Engineer: What is the target?

Analyst: It is a bacterial protein annotated as autotransporter domain-containing, possibly just one domain of it. The site spans strands and loops, with a little helix, and mixes aromatic and polar side chains with exposed backbone.

Engineer: The target sequence is: MAKSGQNANSFVGRWSYRSFLNNADLKAEPNDLLFGSGTIHLKEEAQDRMGGTIGGPGWSLDLHGSLAYGSPMEARFQGQGIVSGAEWIYAYVGWLVPVWPNSTNALQTAAMVGSVTRVIAHPSGNGGASPAGVVASFYAVRQS

The starting design, a 63-residue minibinder, is: SLEEAAELLREALKKYPDDPSFVSVGEQVSEAEERGEEFSDELAEHLEEVAAFIRQLRAEAAQ

Predicted complex (target, then binder):
């Protein structure tokens, strides 16, 4: 069976997700840059339309978005929900990490990389406010 | 203990104030403590999950 690496099904599934602040200092420990973590569940809702959730212990955001066909394929989605009584809205743009067909690694795991942006300000977990417009980088690895 | 997990989470919020799990579970723990209420089974489970993740982050950073 011929397969396409450029269809909506390539994004469908469950993905582990971590995002990190964009810091150029190579001495910064990666885990010190953690912006957020969770699990993404994506499903196709209509032709070229994606839906699902991103969530973890105690929280969930509803995802809605679309695909742009190209090389690489791009998914754009927005997550919205209530976290600790306040609305959180985050925008995501992601691309599939290329697969190397001649790789000797028989267990290549699909991954998606991209950006996450805080669309609206919300209360911070340490008593202040987290401003709109902050951009971080994410990677997501398919779990199923 | 759940008390140790809550303290780990409070410290983690200083470093990661926008992680949604830390924010959400942290607020629920704070509310229960302020009211003198026991943690629900669901909250206790989430707190333990978050604490385990925090411990994992610290262990990876120490390598």
């Amino acid at each position: 069976m011929a397969k396409s690496g450029q269809n909506a099904n390539s994004f469908v599934g469950r993905w582990s997700y971590r995002s990190f602040l964009n810091n150029a200092d190579l001495k910064a420990e990666p885990n010190d840059l953690l912006f957020g973590s969770g699990t993404i569940h994506l499903k196709e809702e209509a032709q070229d339309r994606m839906g699902g959730t991103i969530g973890g212990p105690g929280w969930s955001l509803d995802l809605h978005g679309s695909l742009a066909y190209g090389s690489p394929m791009e998914a754009r989605f927005q997550g919205q929900g209530i976290v600790s009584g306040a609305e959180w809205i985050y925008a995501y743009v992601g691309w599939l990490v290329p697969v190397w067909p001649n790789s000797t690694n028989a267990l290549q795991t699909a991954a998606m990389v991209g950006s996450v942006t805080r669309v609206i300000a919300h209360p911070s977990g340490n008593g202040g406010a987290s401003p709109a417009g902050v951009v971080a980088s994410f990677y997501a690895v398919r779990q199923s | 203990s759940l008390e140790e997990a809550a303290e780990l989470l409070r410290e983690a919020l200083k470093k990661y104030p926008d992680d949604p799990s830390f924010v959400s579970v942290g607020e629920q723990v704070s509310e229960a403590e302020e009211r003198g209420e026991e943690f629900s089974d669901e909250l206790a489970e989430h707190l333990e999950e978050v604490a385990a993740f925090i411990r994992q982050l610290r262990a990876e950073a120490a390598q």

How do we compare variants?

Analyst: Each is set against the template, the leading design at that point. All structures and binding changes are computed predictions, not measurements.

Engineer: What does R10K do?

Analyst: It is predicted to be harmless, and the template stays. The mutation keeps a positive charge in the binder's first helix, and neither side chain has a lasting contact with the target.

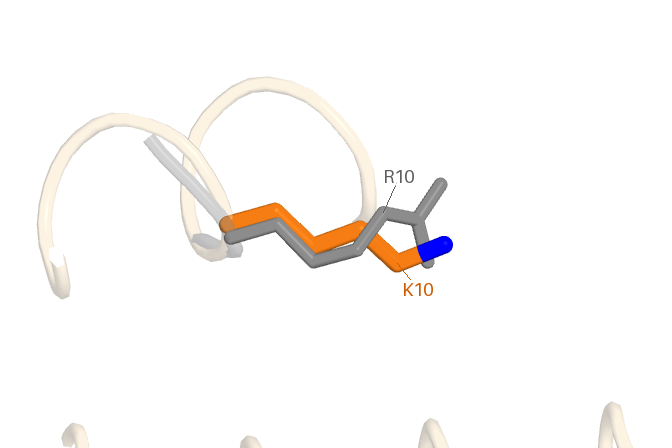
R10K, with no target residue near enough to draw; close-ups show old side chains in gray, new ones in orange and target residues in blue. In every panel, a dashed line is a polar contact in that particular model; some don't hold up in repeat predictions, and the text doesn't count them.

Engineer: And S1G/E27I?

Analyst: Predicted affinity rises, making this the template. Position 1 stays clear of the target. In the second helix, E27 met only target S84, whereas I27 also reaches P123 and S124, plausibly because a branched hydrocarbon suits the proline ring. Binder D18, D19 and P20 gain contacts with target F35 and G36, while Y16 and P17 lose backbone hydrogen bonds. This pair alone cannot apportion the credit.

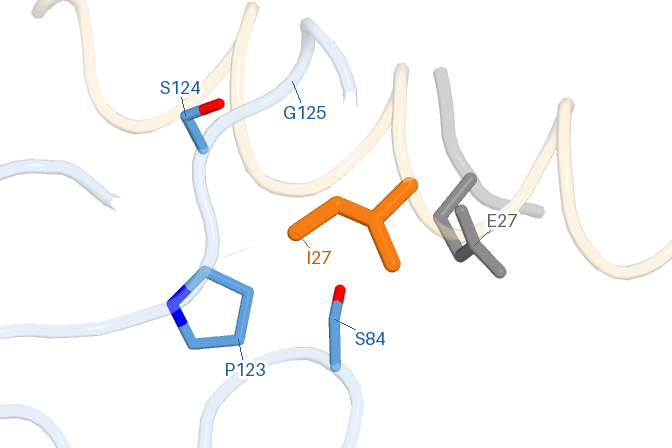
E27I with target S84, P123, S124 and G125.

Engineer: How about D18F/P20W?

Analyst: That is expected to be a much weaker binder. In the loop after the first helix, F18 touches target L21 and F35 but cannot keep D18's salt bridge to R118. W20 reaches further target aromatics, including Y90 and Y92, yet the binder shifts and its V23 leaves target W88. The lost charge pair, the added bulk or both may be responsible.

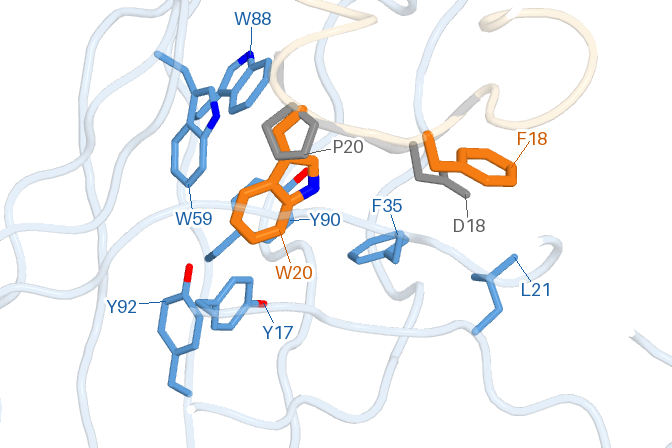
D18F/P20W with target L21, F35, W59, W88, Y90 and Y92.

Engineer: What happens with V50T?

Analyst: It is predicted to impair binding. Both residues, in the third helix, only graze target P57, and binder D19 even gains a hydrogen bond to target S37, so the contacts don't explain it. Perhaps a hydroxyl sits poorly in a nonpolar spot.

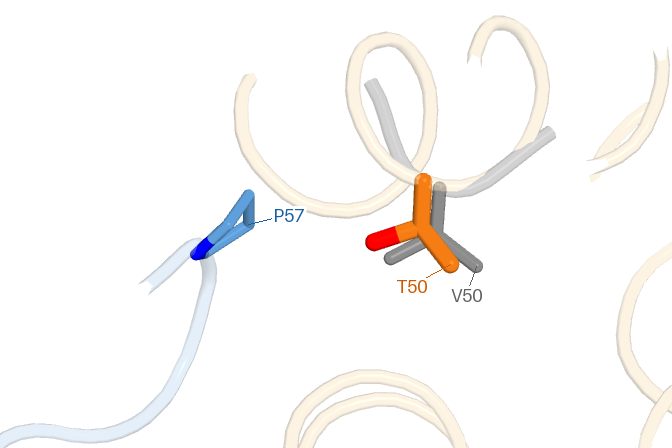
V50T beside target P57.

Engineer: Y16K/V25L?

Analyst: Predicted affinity falls sharply. The binder's loop residue Y16 lay against target D32 and L34. K16 keeps those contacts and hydrogen-bonds to the N31 and D32 backbone, while L25 settles against target G58. However, binder D18 loses target R118 and F35, and D19 loses its backbone bond to F35. The new bonds may not repay that disruption, though either mutation could cause it.

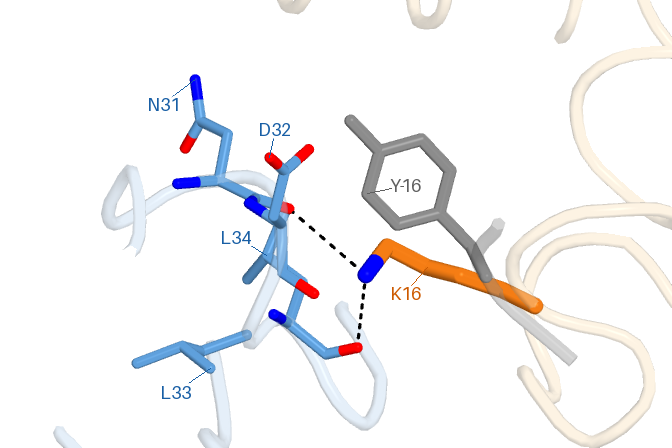
Y16K with target N31, D32, L33 and L34.

Engineer: What about L57T?

Analyst: It is predicted to be very harmful. L57, in the third helix, rests against target N31, and the shorter, more polar threonine loses touch. Although binder Y16 gains a bond to the N31 backbone, leucine's nonpolar reach appears to matter more.

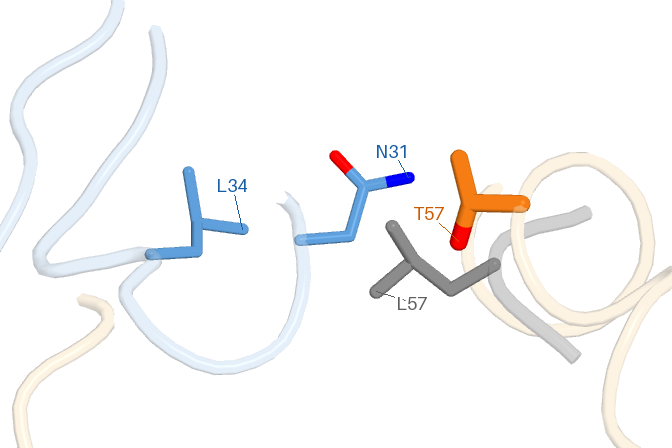
L57T with target N31 and L34.

Engineer: And D19Y/S21I?

Analyst: This variant is predicted to bind far worse, and it cannot be placed reliably on the target. In the template, D19 hydrogen-bonds to the backbone of target F35 and S37, and S21 to the P57 backbone and W59. Larger, greasier residues could spoil that polar fit, but their contacts are unknown.

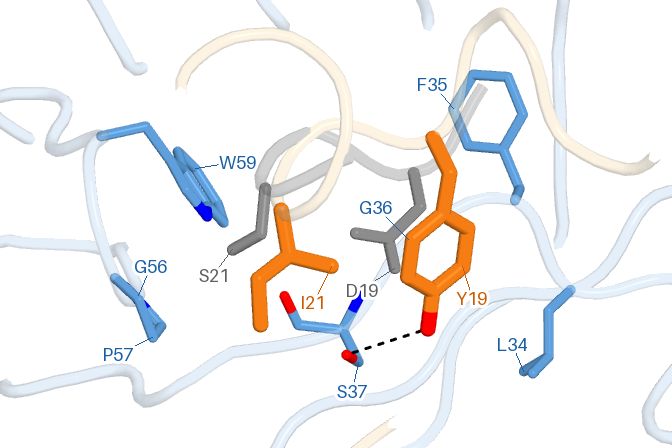
D19Y/S21I with target L34, F35, G36, S37, G56, P57 and W59.

Engineer: How does Y16Q/I27M fare?

Analyst: It is expected to be a far weaker binder. Q16 bonds to the target's N31 backbone and keeps L34 but gives up D32. M27 keeps target S84 and P123 but loses S124, and binder Q28 drops its bond to S84. Flexible chains may fit less snugly than the ring and branch they replace, though their effects are not separable here.

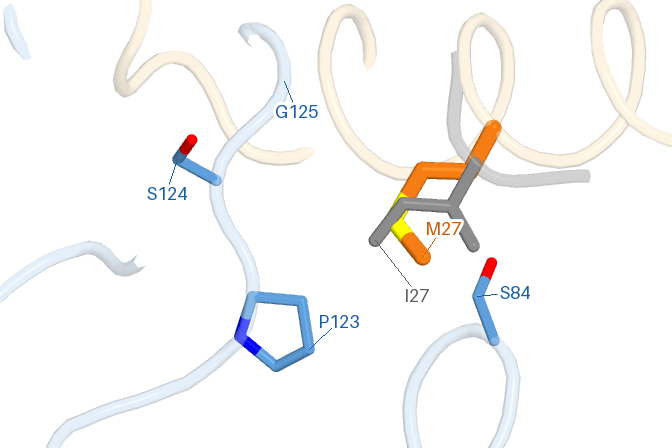
I27M with target S84, P123, S124 and G125.

Engineer: P17E/S21T?

Analyst: Predicted affinity drops steeply. E17 makes a backbone bond with target G125, where proline only brushed N126. T21 still bonds to target W59 but no longer to the P57 backbone, and binder D19, P20 and I27 all lose contacts. Threonine's extra methyl may crowd the site, or the loop may miss proline's stiffness.

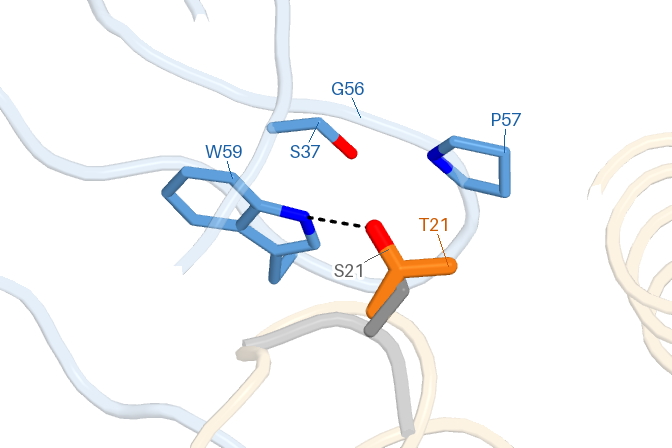
S21T with target S37, G56, P57 and W59.

Engineer: What does G1S do?

Analyst: Predicted binding is essentially unchanged, and neither residue engages the target. Since this undoes half of S1G/E27I, it points to E27I as the source of that gain. The template keeps G1.

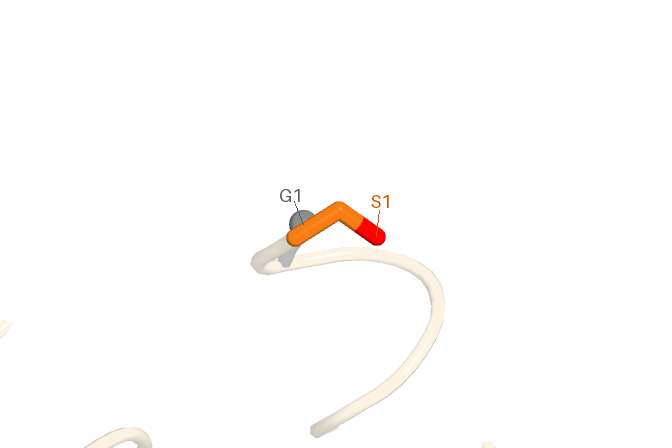
G1S, with no target residue near enough to draw.

Engineer: And D19E?

Analyst: It is predicted to improve binding and becomes the template. E19 retains the bonds to the target's F35 and S37 backbone, adds one to the S37 side chain, and lies along L34 and G36. One more methylene probably lets the same acidic group reach its partners while covering more of the target.

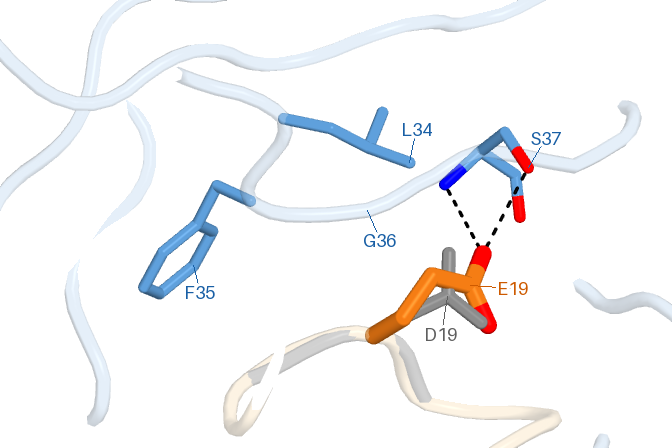
D19E with target L34, F35, G36 and S37.

Engineer: How about I27E/E33Q?

Analyst: The pair is predicted to bind worse. Position 33, in the second helix, is away from the target. E27 keeps target S84 but loses P123 and S124. Binder Y16 and P17 regain contacts while D18 and E19 lose their hold on target F35, roughly reversing the rearrangement seen with E27I.

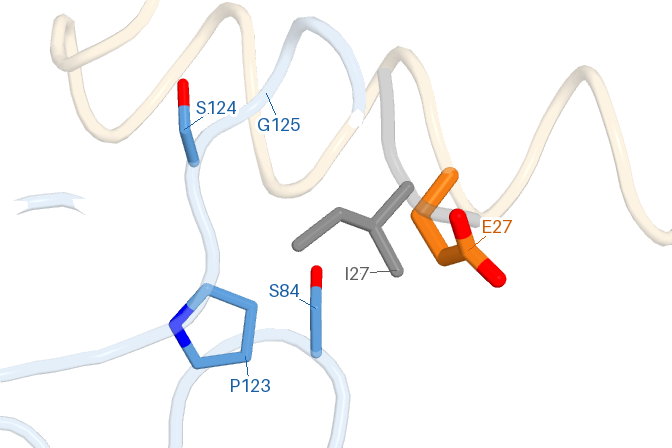
I27E with target S84, P123, S124 and G125.

Engineer: R35K/H46N?

Analyst: Predicted affinity holds about level. Binder position 35 has no stable contact either way. In the third helix, H46 touched target P57 and G58 and bonded to the G58 backbone, whereas the smaller asparagine retains only P57.

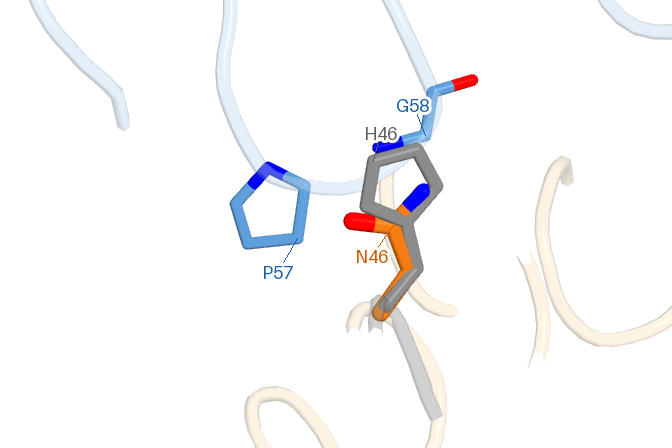
H46N with target P57 and G58.

Engineer: And H46N by itself?

Analyst: It is predicted to be harmless. The same contacts with target G58 disappear, suggesting that this hydrogen bond contributes little. The template retains H46.

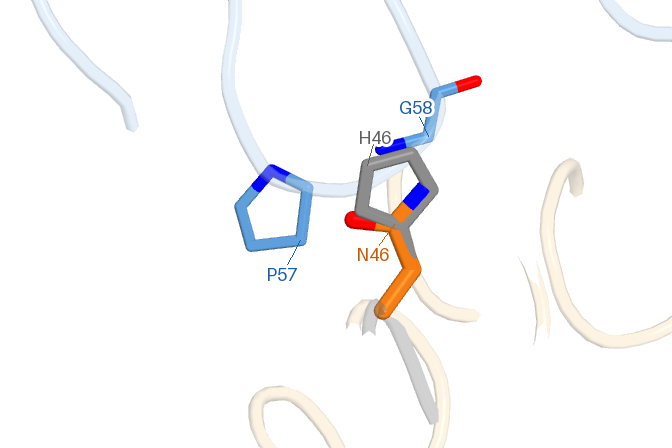
H46N alone, beside target P57 and G58.

Engineer: What happens with Y16Q/E49H?

Analyst: Those mutations are predicted to impair binding severely. Q16 bonds to the target's N31 backbone but leaves D32 and L34. H49, in the third helix, only skims target P57, which E49 lay against, and binder E19 loses its backbone bond to target F35. Each Y16 replacement so far accompanies a large predicted loss, which implicates the ring, although a second mutation is always present.

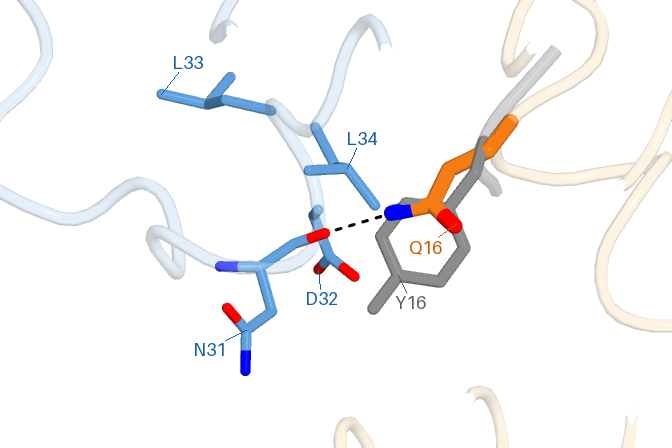
Y16Q with target N31, D32, L33 and L34.

Engineer: E33Q/H46N?

Analyst: It is expected to bind about as well as the template. N46 again keeps only target P57, and Q33 stays off the interface. That makes I27E the likely cause of the decline with I27E/E33Q.

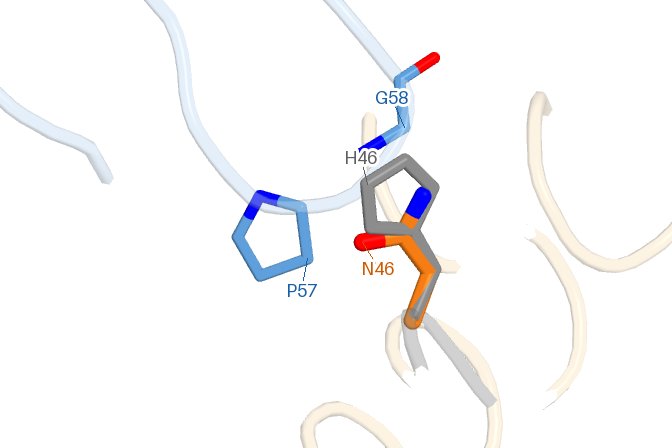
H46N from E33Q/H46N, with target P57 and G58.

Engineer: What about E38P/H46N?

Analyst: No real change in binding is predicted. N46 gives up target G58 as before. Binder position 38 lies in a loop clear of the target, which apparently tolerates proline's constrained backbone.

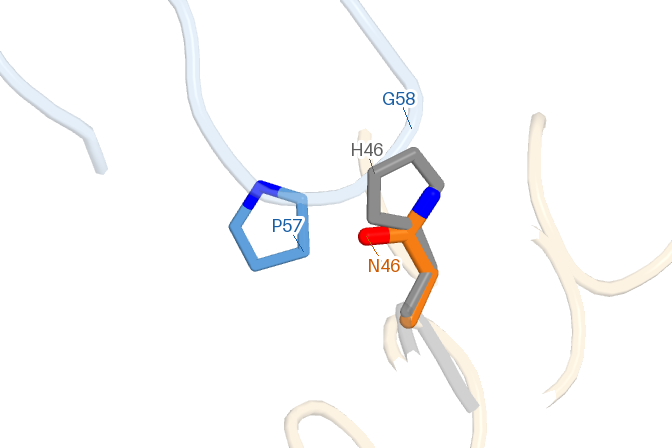
H46N from E38P/H46N, with target P57 and G58.

Engineer: And V23I?

Analyst: Predicted affinity stays about the same, so the template stands. Both side chains, in the second helix, meet target W88 and S124, and isoleucine also reaches H122. There seems to be room for another carbon but little reward for it.

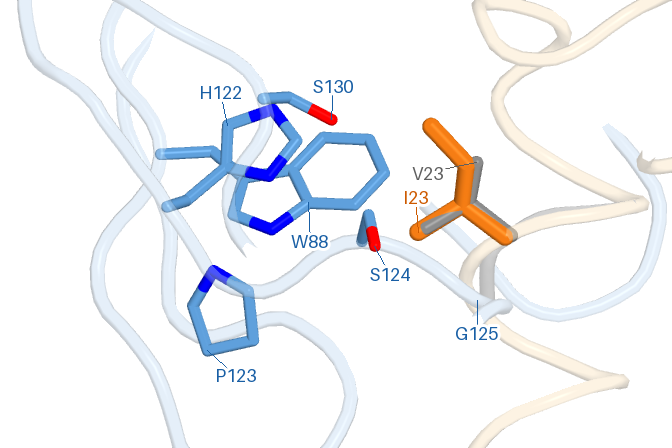
V23I with target W88, H122, P123, S124, G125 and S130.

Engineer: Which design comes out on top?

Analyst: The one carrying S1G/D19E/E27I. It is predicted to bind far better than the start, with a confidently modelled interface.

Its sequence is: GLEEAAELLREALKKYPDEPSFVSVGIQVSEAEERGEEFSDELAEHLEEVAAFIRQLRAEAAQ

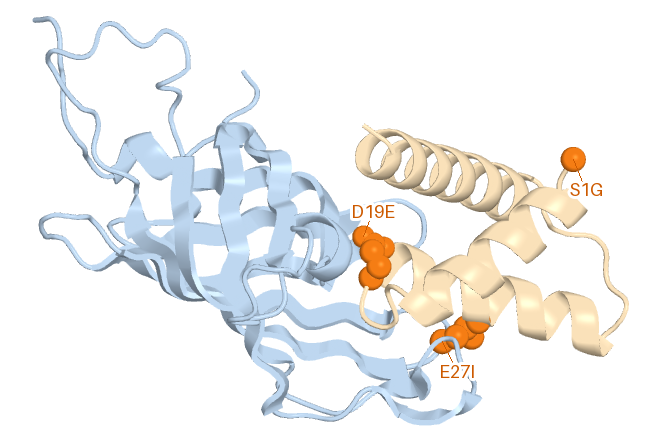
The final complex, with the target in pale blue, the binder in pale orange and side chains that differ from the start as orange spheres.

Engineer: So what does this target want from a binder?

Analyst: The predictions favor glutamate at binder position 19, bonding to target F35 and S37, and isoleucine at 27, against target S84, P123 and S124. They favor leucine at 57, by target N31 and L34, and valine over threonine at 50.

Less certainly, because the evidence comes from paired mutations, they favor tyrosine at 16 over target D32 and L34, aspartate at 18 facing R118, a compact proline at 20 against W59 and W88, and serine at 21 bonding to P57 and W59. Binder positions 1, 10, 23, 33, 35, 38 and 46 tolerate the substitutions tried.

The predictions argue against large hydrophobic replacements across binder positions 18 to 21, polar replacements at 27, 50 and 57, and giving up close packing for an extra hydrogen bond.